Shaping a minibinder against an acyl-CoA thioesterase

An exposed strand edge beside a helix poses two chemical problems at once. The strand offers backbone groups that need precisely aligned hydrogen-bond partners, while the helix presents an uneven mix of oily and charged side chains. A 64-residue minibinder faced such a site on an acyl-CoA thioesterase from Hyphomicrobiales.

Target sequence: MFRTTLPLRFGDCDPSGIAYYPSYLKLMDGAIEDFFESLGAPRRRMIEETRIGTPTITLELTFLKPGFQGDILHFAIAVRTIGRTSLDLGHTVSTNGDTLWTARHRLVATDLDTHTSRPWPDDLRQKLLPHLET

Starting binder: SLRLLIEFLSSTKDSAEFVVSVYDEDGRLIASEPATVDLPGLSALDKMEKTFKAHQDTVGRLMH

Predicted structure:
């Protein structure tokens, strides 16, 4: 399971200091970028060299508790399924031992030149395999 | 707890269409509406964040 931390910042929150849910999408995107970078697949290289995108097919968020400005968010990313062209991730985000939200998330590897799905590059698939959780 | 479901419907070269649905803790559908996201082939979540912040009000109101 991949783990990273990101702070909940002023710009992520409404005027009352409570996180507004679209900000969670940006934060999760950053955590996913960090995950792929830890596998040797920084987003810059994926876009500019490999020409692969990872658009979302489905995302189901479950909101358990609100987040507040200044919270340090602990992101946990589990790889649930590695398909030929798809990737199923589980997300858990917590602060101070409290789970704020969870997500089930399907991505598709997409060729940026043809805009069609494609197989994951073999080296990336091999780097994903140790993160597969049952 | 509320659940938010975002599902891909279709795309063009320049945009993708999604359905955004909100469910209550009993699994009952509370709201559902389409959303269009520009340039979805790169990283959809960052683009969705901007679209949903600009998009009004039904889903945002229910989540706050």
């Amino acid at each position: 399971m991949f783990r990273t931390t990101l702070p909940l910042r002023f710009g992520d929150c409404d005027p009352s200091g409570i996180a507004y849910y679209p900000s969670y999408l940006k934060l999760m995107d950053g955590a996913i970028e960090d995950f792929f970078e830890s596998l040797g697949a920084p987003r810059r290289r994926m876009i500019e060299e490999t020409r692969i995108g990872t658009p979302t097919i489905t995302l189901e968020l479950t909101f358990l508790k609100p987040g507040f400005q200044g919270d340090i968010l602990h992101f946990a990313i589990a790889v649930r399924t590695i398909g030929r062209t798809s990737l199923d991730l589980g997300h858990t985000v917590s602060t101070n031992g409290d789970t704020l939200w969870t997500a089930r998330h399907r991505l598709v590897a997409t060729d940026l030149d043809t805009h069609t799905s494609r197989p994951w590059p073999d080296d990336l698939r091999q780097k994903l395999l140790p993160h597969l959780e049952t | 707890s509320l659940r938010l479901l975002i599902e891909f419907l279709s795309s063009t070269k320049d945009s993708a269409e999604f359905v955004v649905s909100v469910y209550d803790e009993d699994g009952r559908l509370i709201a559902s509406e389409p959303a269009t996201v520009d340039l979805p082939g790169l990283s959809a979540l960052d683009k969705m964040e901007k679209t949903f912040k600009a998009h009004q009000d039904t889903v945002g109101r229910l989540m706050h």

All structures and effects described here were computed, and none was confirmed by experiment.

At the start, the binder's first strand ran along the target's edge, with L2, L4, I6 and F8 making backbone hydrogen bonds to target F63, L61, L59 and I57, respectively. The binder's helix lay against the target's stretch from Y20 to D29. Each design below made one substitution in the parent, meaning the best design up to that point.

1. M63Q put a polar amide near the end of the binder's helix, where methionine had rested against target Y21 and F63. The modelled interface deteriorated. Glutamine kept the contact with Y21 but not F63, and binder L4 and V59 also lost touch with Y21. Methionine's flexible, nonpolar chain probably suited the two aromatic rings better.

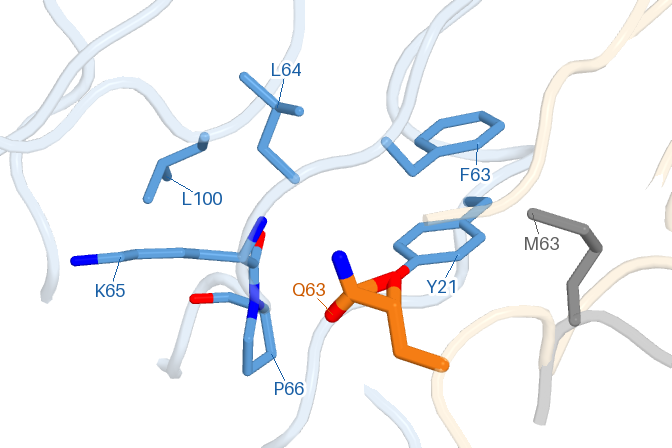
M63Q near target Y21, F63 and L64, with the old binder laid onto the new pose, the old side chain gray, the new one orange and target residues blue. Here and below, any dashes link polar atoms that lie close in one sampled model; only those that persist from model to model count as bonds in the text.

2. L4F enlarged a strand residue that had packed against target Y21, L61 and F63. Predicted affinity was much lower. Phenylalanine preserved the backbone hydrogen bond and the packing on L61 and F63, but missed Y21, while binder K53 lost its hydrogen bond to target S23. A rigid ring may have fitted this space less well than leucine, disturbing the helix too.

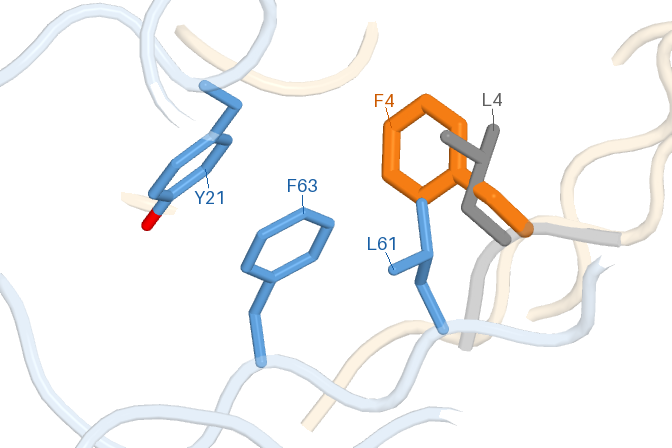
L4F beside target Y21, L61 and F63.

3. I6L moved a side-chain branch without changing size. The isoleucine had touched target L25 and L59 and paired with the backbone of L59. The calculation strongly disfavored this design. No reliable bound arrangement emerged, so there were no new contacts to interpret. Isoleucine branches right next to the backbone, a shape that suits strands and may have mattered here.

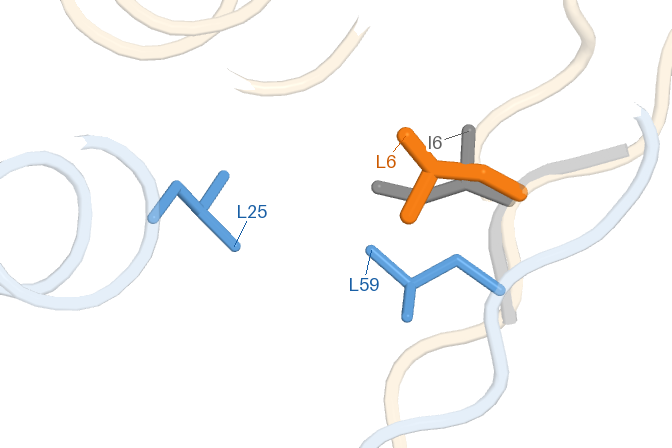
I6L with target L25 and L59.

4. Q56L replaced a helix glutamine that had no consistent contact with the target. The modelled interface improved greatly, and this design became the parent. Leucine settled against target P22, L25 and K26, and the binder shifted: its A44 reached target L112, and its L45 left target M28 and D29 for I47. Proline, leucine and the hydrocarbon stem of lysine formed a largely nonpolar patch, which leucine probably covered more favorably than an amide could.

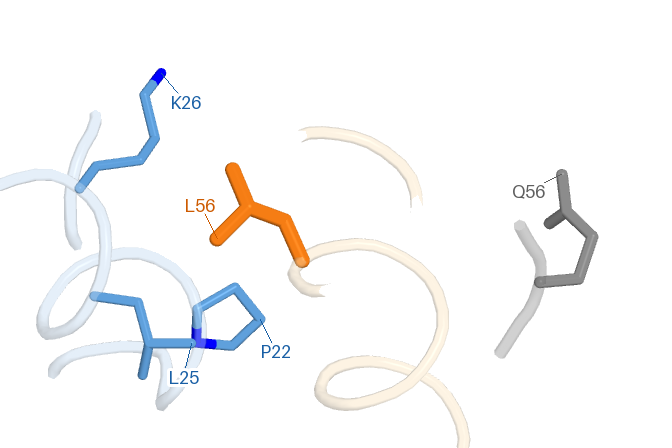
Q56L with target P22, L25 and K26, the old binder laid onto the new pose.

5. L45M lengthened the helix residue that now leaned on target I47. The predicted effect was strongly negative. Methionine kept I47 and also reached target R43, while binder L56 lost contact with target K26. The extra reach apparently did not make up for giving up leucine's compact, less flexible shape.

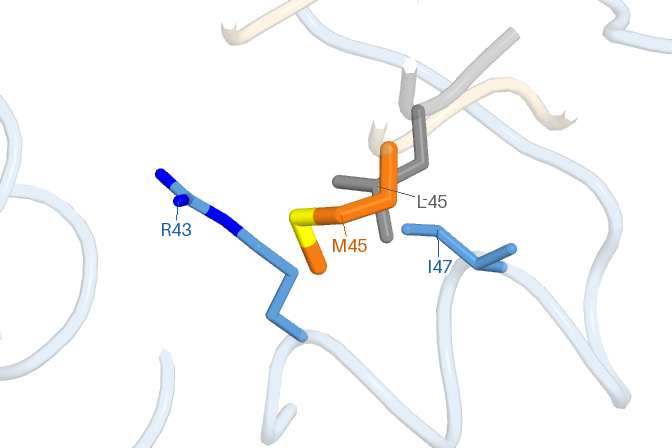
L45M near target R43 and I47, with the old binder overlaid on the new pose.

6. G60T added a side chain to a helix glycine that had only grazed target P22. Predicted affinity was essentially unchanged, and the parent kept its glycine. Threonine made the same marginal contact, suggesting that there was room here but little for it to grip.

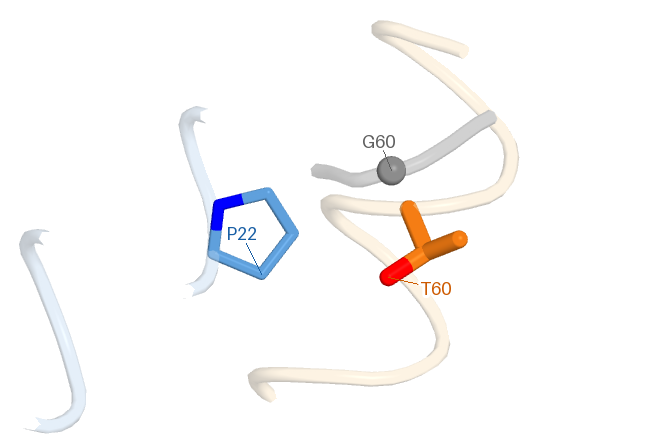
G60T beside target P22.

7. L4M put an unbranched chain in place of the strand leucine, which in this parent touched target L61 and F63. The modelled interface deteriorated sharply. Methionine retained both contacts and the backbone hydrogen bond, yet the binder moved, separating its A44 from target L112 and its L45 from target I47. Together with L4F, this suggested that leucine's particular shape helped seat the whole binder.

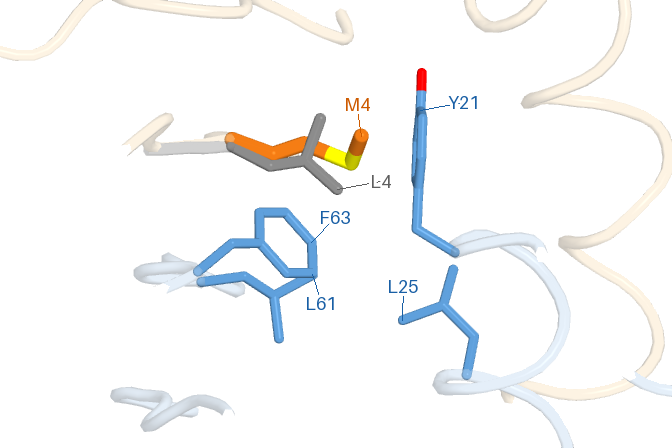
L4M among target Y21, L25, L61 and F63.

8. M48N exchanged a helix methionine, which had lain against target G53, P55 and L112, for a short amide. Predicted affinity fell steeply. Asparagine found no lasting partner, and nearby binder A44 lost target L112. This part of the target seemed to require a long, nonpolar side chain to span the gap from the helix.

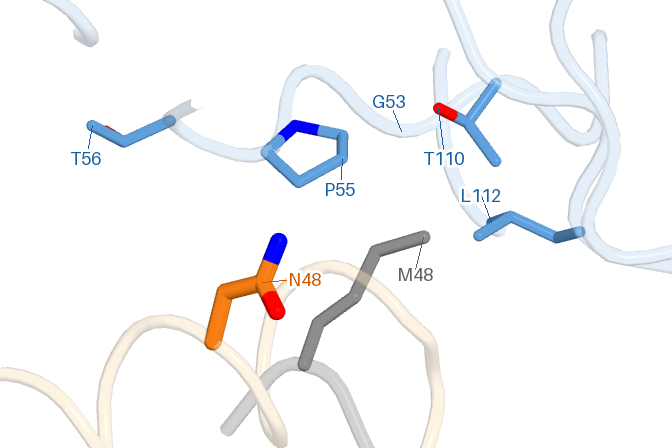
M48N with target G53, P55, T56 and L112.

9. I6Y introduced a phenol ring where isoleucine had packed on target L59 and hydrogen-bonded to its backbone. The substitution was heavily disfavored by the calculation. Tyrosine maintained both interactions, but the binder repositioned, and its helix gave up contacts with target L112, I47 and D29. Bulk alone could not explain both substitutions at this position, so isoleucine's branching pattern was the likelier requirement.

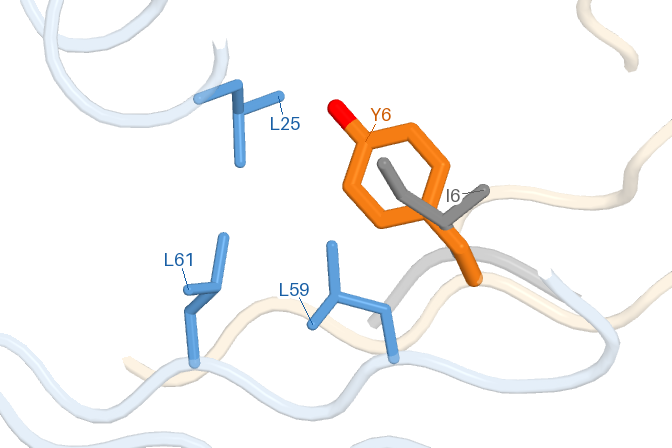
I6Y near target L25, L59 and L61.

10. S1L made the binder's first residue, a loop serine touching target L64, hydrophobic. Predicted affinity was far lower. Leucine still touched L64, and binder F52 and V59 even gained contact with target L25. These contacts did not explain the decline.

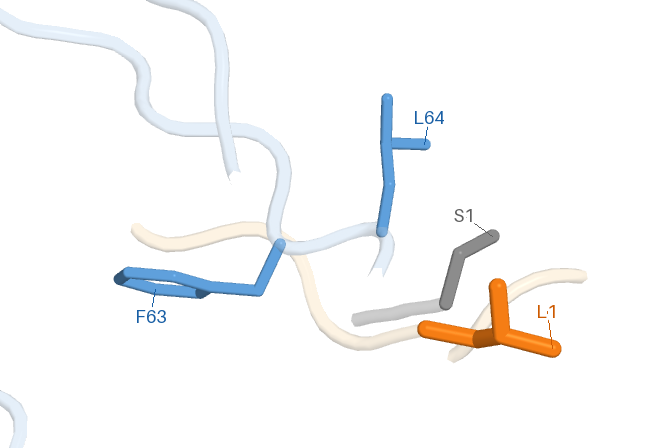
S1L beside target F63 and L64.

11. P40R swapped a loop proline that made no regular target contact for a flexible, positively charged arginine. The predicted effect was positive, and P40R joined Q56L in the parent. Arginine did not engage the target either, but binder K13 gained target H115 and binder V59 gained target L25, while L56 lost target K26. Any benefit was probably indirect, perhaps because removing proline's backbone constraint let the neighboring helix settle differently.

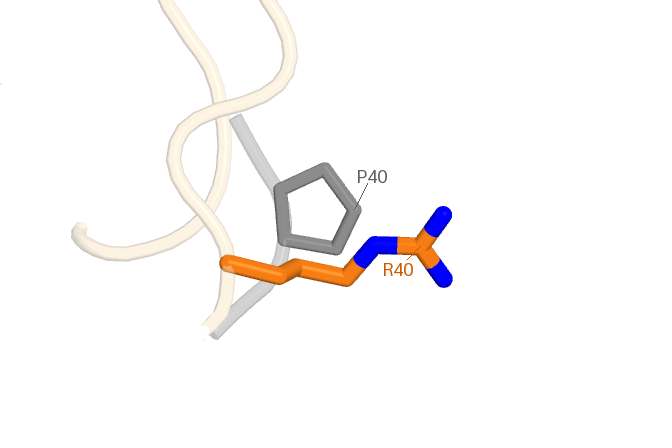
P40R, with no target residue near enough to be drawn.

12. S11I placed a branched hydrocarbon on the first strand, where serine had lacked a stable target partner. The calculation disfavored it. Isoleucine only brushed target P55, T56 and I57. Binder F8 gained T56, but M48 lost target G53 and V59 lost target L25, so glancing strand contacts may have come at the expense of helix packing.

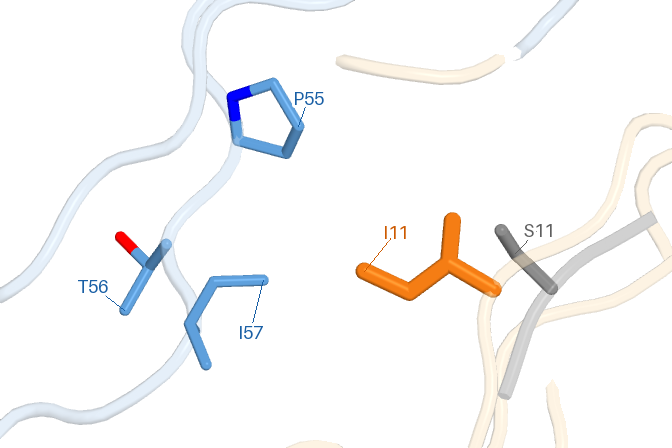
S11I near target P55, T56 and I57.

13. S32Q lengthened a polar residue on the binder's third strand that had not engaged the target. The predicted effect was neutral, and the substitution was not carried forward. Glutamine also stayed out of the interface, which probably explained the tolerance, although binder K47 picked up a contact with target H115.

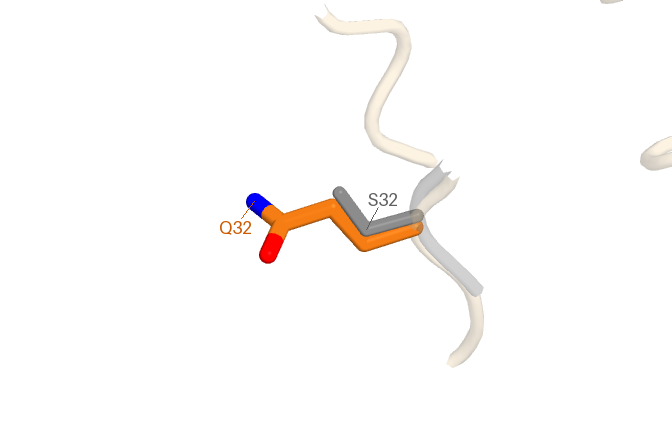
S32Q, with no target residue within drawing range.

14. E7L removed a negative charge from the pairing strand, at a glutamate that had lightly touched target I57 and T58. The modelled interface deteriorated markedly. Leucine skimmed the same residues, while binder M48 lost target G53 and V59 lost target L25. The local contacts offered no clear cause, though leucine may have been left exposed where a polar group was more comfortable.

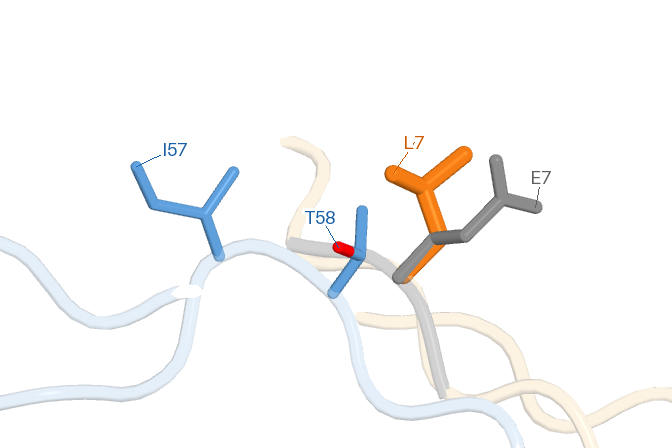
E7L beside target I57 and T58.

15. D46E extended an acidic helix residue that had no persistent contact with the target. Predicted affinity stayed about level, and the parent was retained. Glutamate found no partner either, as might be expected when the same charge moves slightly outside an interface.

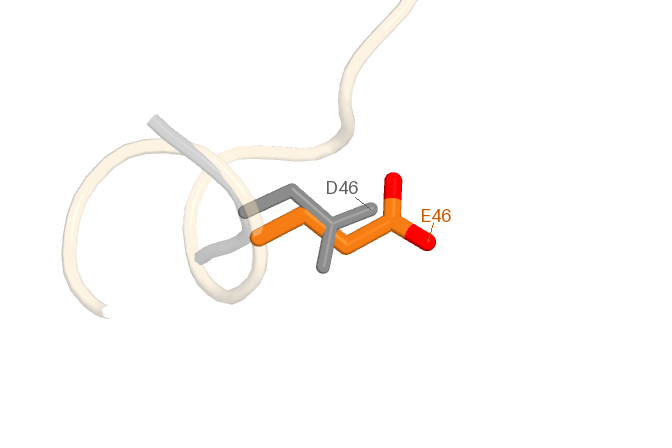
D46E, with no target residue close enough to show.

16. L56I rearranged the branching of the helix leucine that covered target P22 and L25. The calculation showed no real preference, so leucine stayed. Isoleucine held L25 and traded P22 for target K26. This patch appeared to accept either shape, provided that it was covered by a hydrocarbon of about this size.

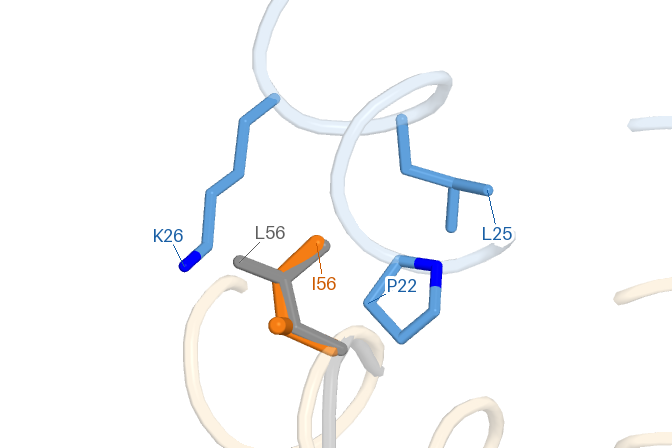
L56I with target P22, L25 and K26.

17. F52L replaced the mid-helix aromatic ring that had rested on target K26 and D29. The predicted effect was large and negative. Leucine packed on target P22 and L25 instead, and the binder shifted, pulling A44 off target L112 and both L45 and M48 off target I47. The broad ring had probably lain across the carbon portions of the two charged residues and helped hold the helix in register.

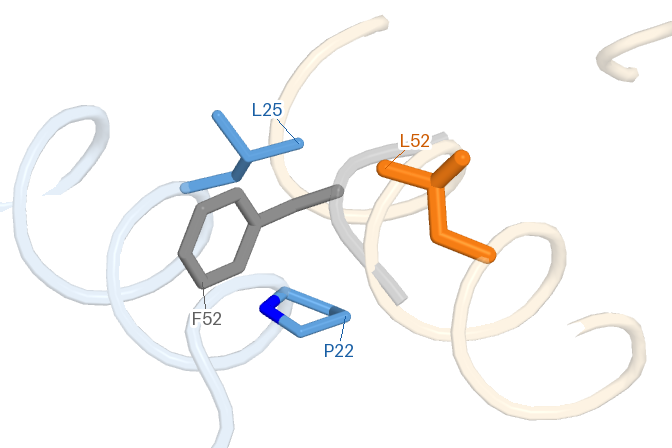
F52L near target P22 and L25, with the old binder laid onto the new pose.

18. K47S shortened a helix lysine that had made only faint contact with target H115. The modelled interface was about as good as before, and the parent stood. Serine had no steady partner, binder A44 replaced K13 against H115, and M48 lost target I47. The lysine's length and charge seemed to contribute little at this rim.

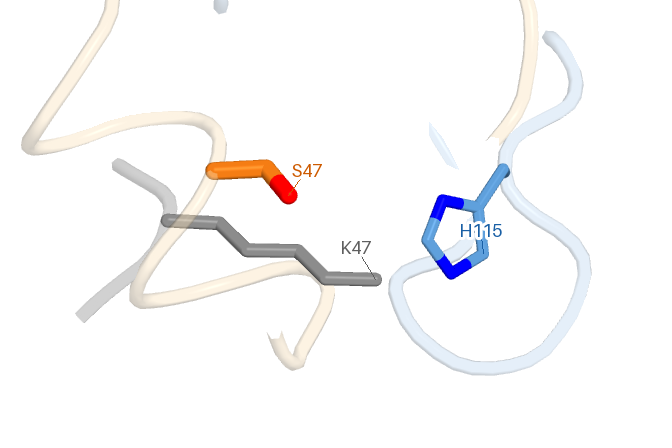
K47S beside target H115.

19. V59A trimmed a helix valine that had nestled among target Y21, P22 and L25. Predicted affinity was much lower. Alanine held none of those contacts, and the binder moved, with A44 losing target L112 and both L45 and M48 losing target I47. Although alanine generally suits helices, valine's extra methyl groups were apparently needed to prop this one against the target.

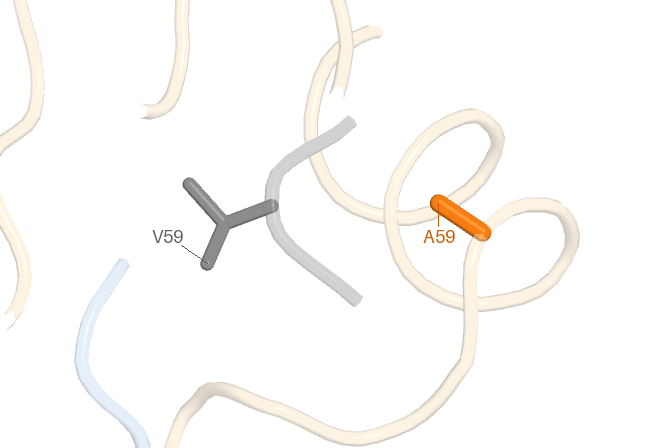
V59A, with the old binder overlaid on the new pose and no target residue near enough to be drawn.

The best design overall was design 11, carrying Q56L/P40R. Its interface was modelled with confidence, and its predicted affinity was far higher than that of the starting binder.

Final binder: SLRLLIEFLSSTKDSAEFVVSVYDEDGRLIASEPATVDLRGLSALDKMEKTFKAHLDTVGRLMH

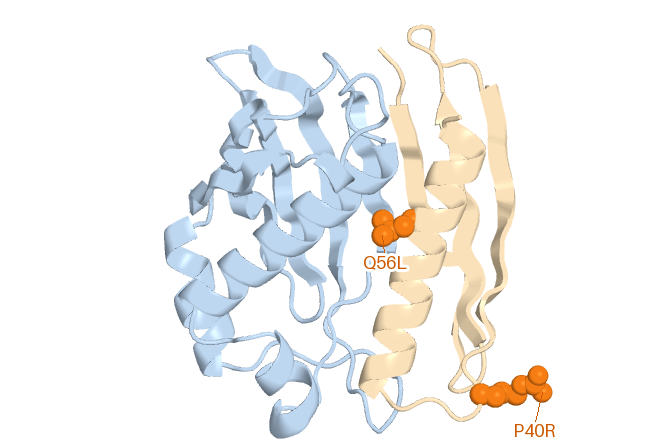
The whole final complex, with the target pale blue, the binder pale orange and the side chains of binder R40 and L56 as orange spheres.

For this target, the predictions favored a paired strand backed by a closely fitted hydrophobic helix. Binder L2, L4, I6 and F8 supplied the backbone hydrogen bonds along target I57 to F63, and binder R3 formed a salt bridge with target E60. Shape mattered on this strand: leucine at position 4 and isoleucine at position 6 were strongly preferred over both the aromatic and the similarly sized replacements tried.

On the helix, the calculation favored leucine or isoleucine at 56 over the patch around target L25, and valine at 59 against target Y21, P22 and L25. It also preferred phenylalanine at 52 across target K26 and D29, leucine at 45 and methionine at 48 beside target I47, and methionine at 63 against target Y21 and F63. Arginine was favored over proline at loop position 40, probably indirectly, while binder positions 32, 46, 47 and 60 tolerated the substitutions tried.

The predictions argued against shrinking the helix's packing residues or making them polar, and equally against adding hydrophobic side chains at peripheral binder positions 1, 7 and 11. Added hydrocarbon was favored only where it could lie firmly on the nonpolar patch of the target's helix.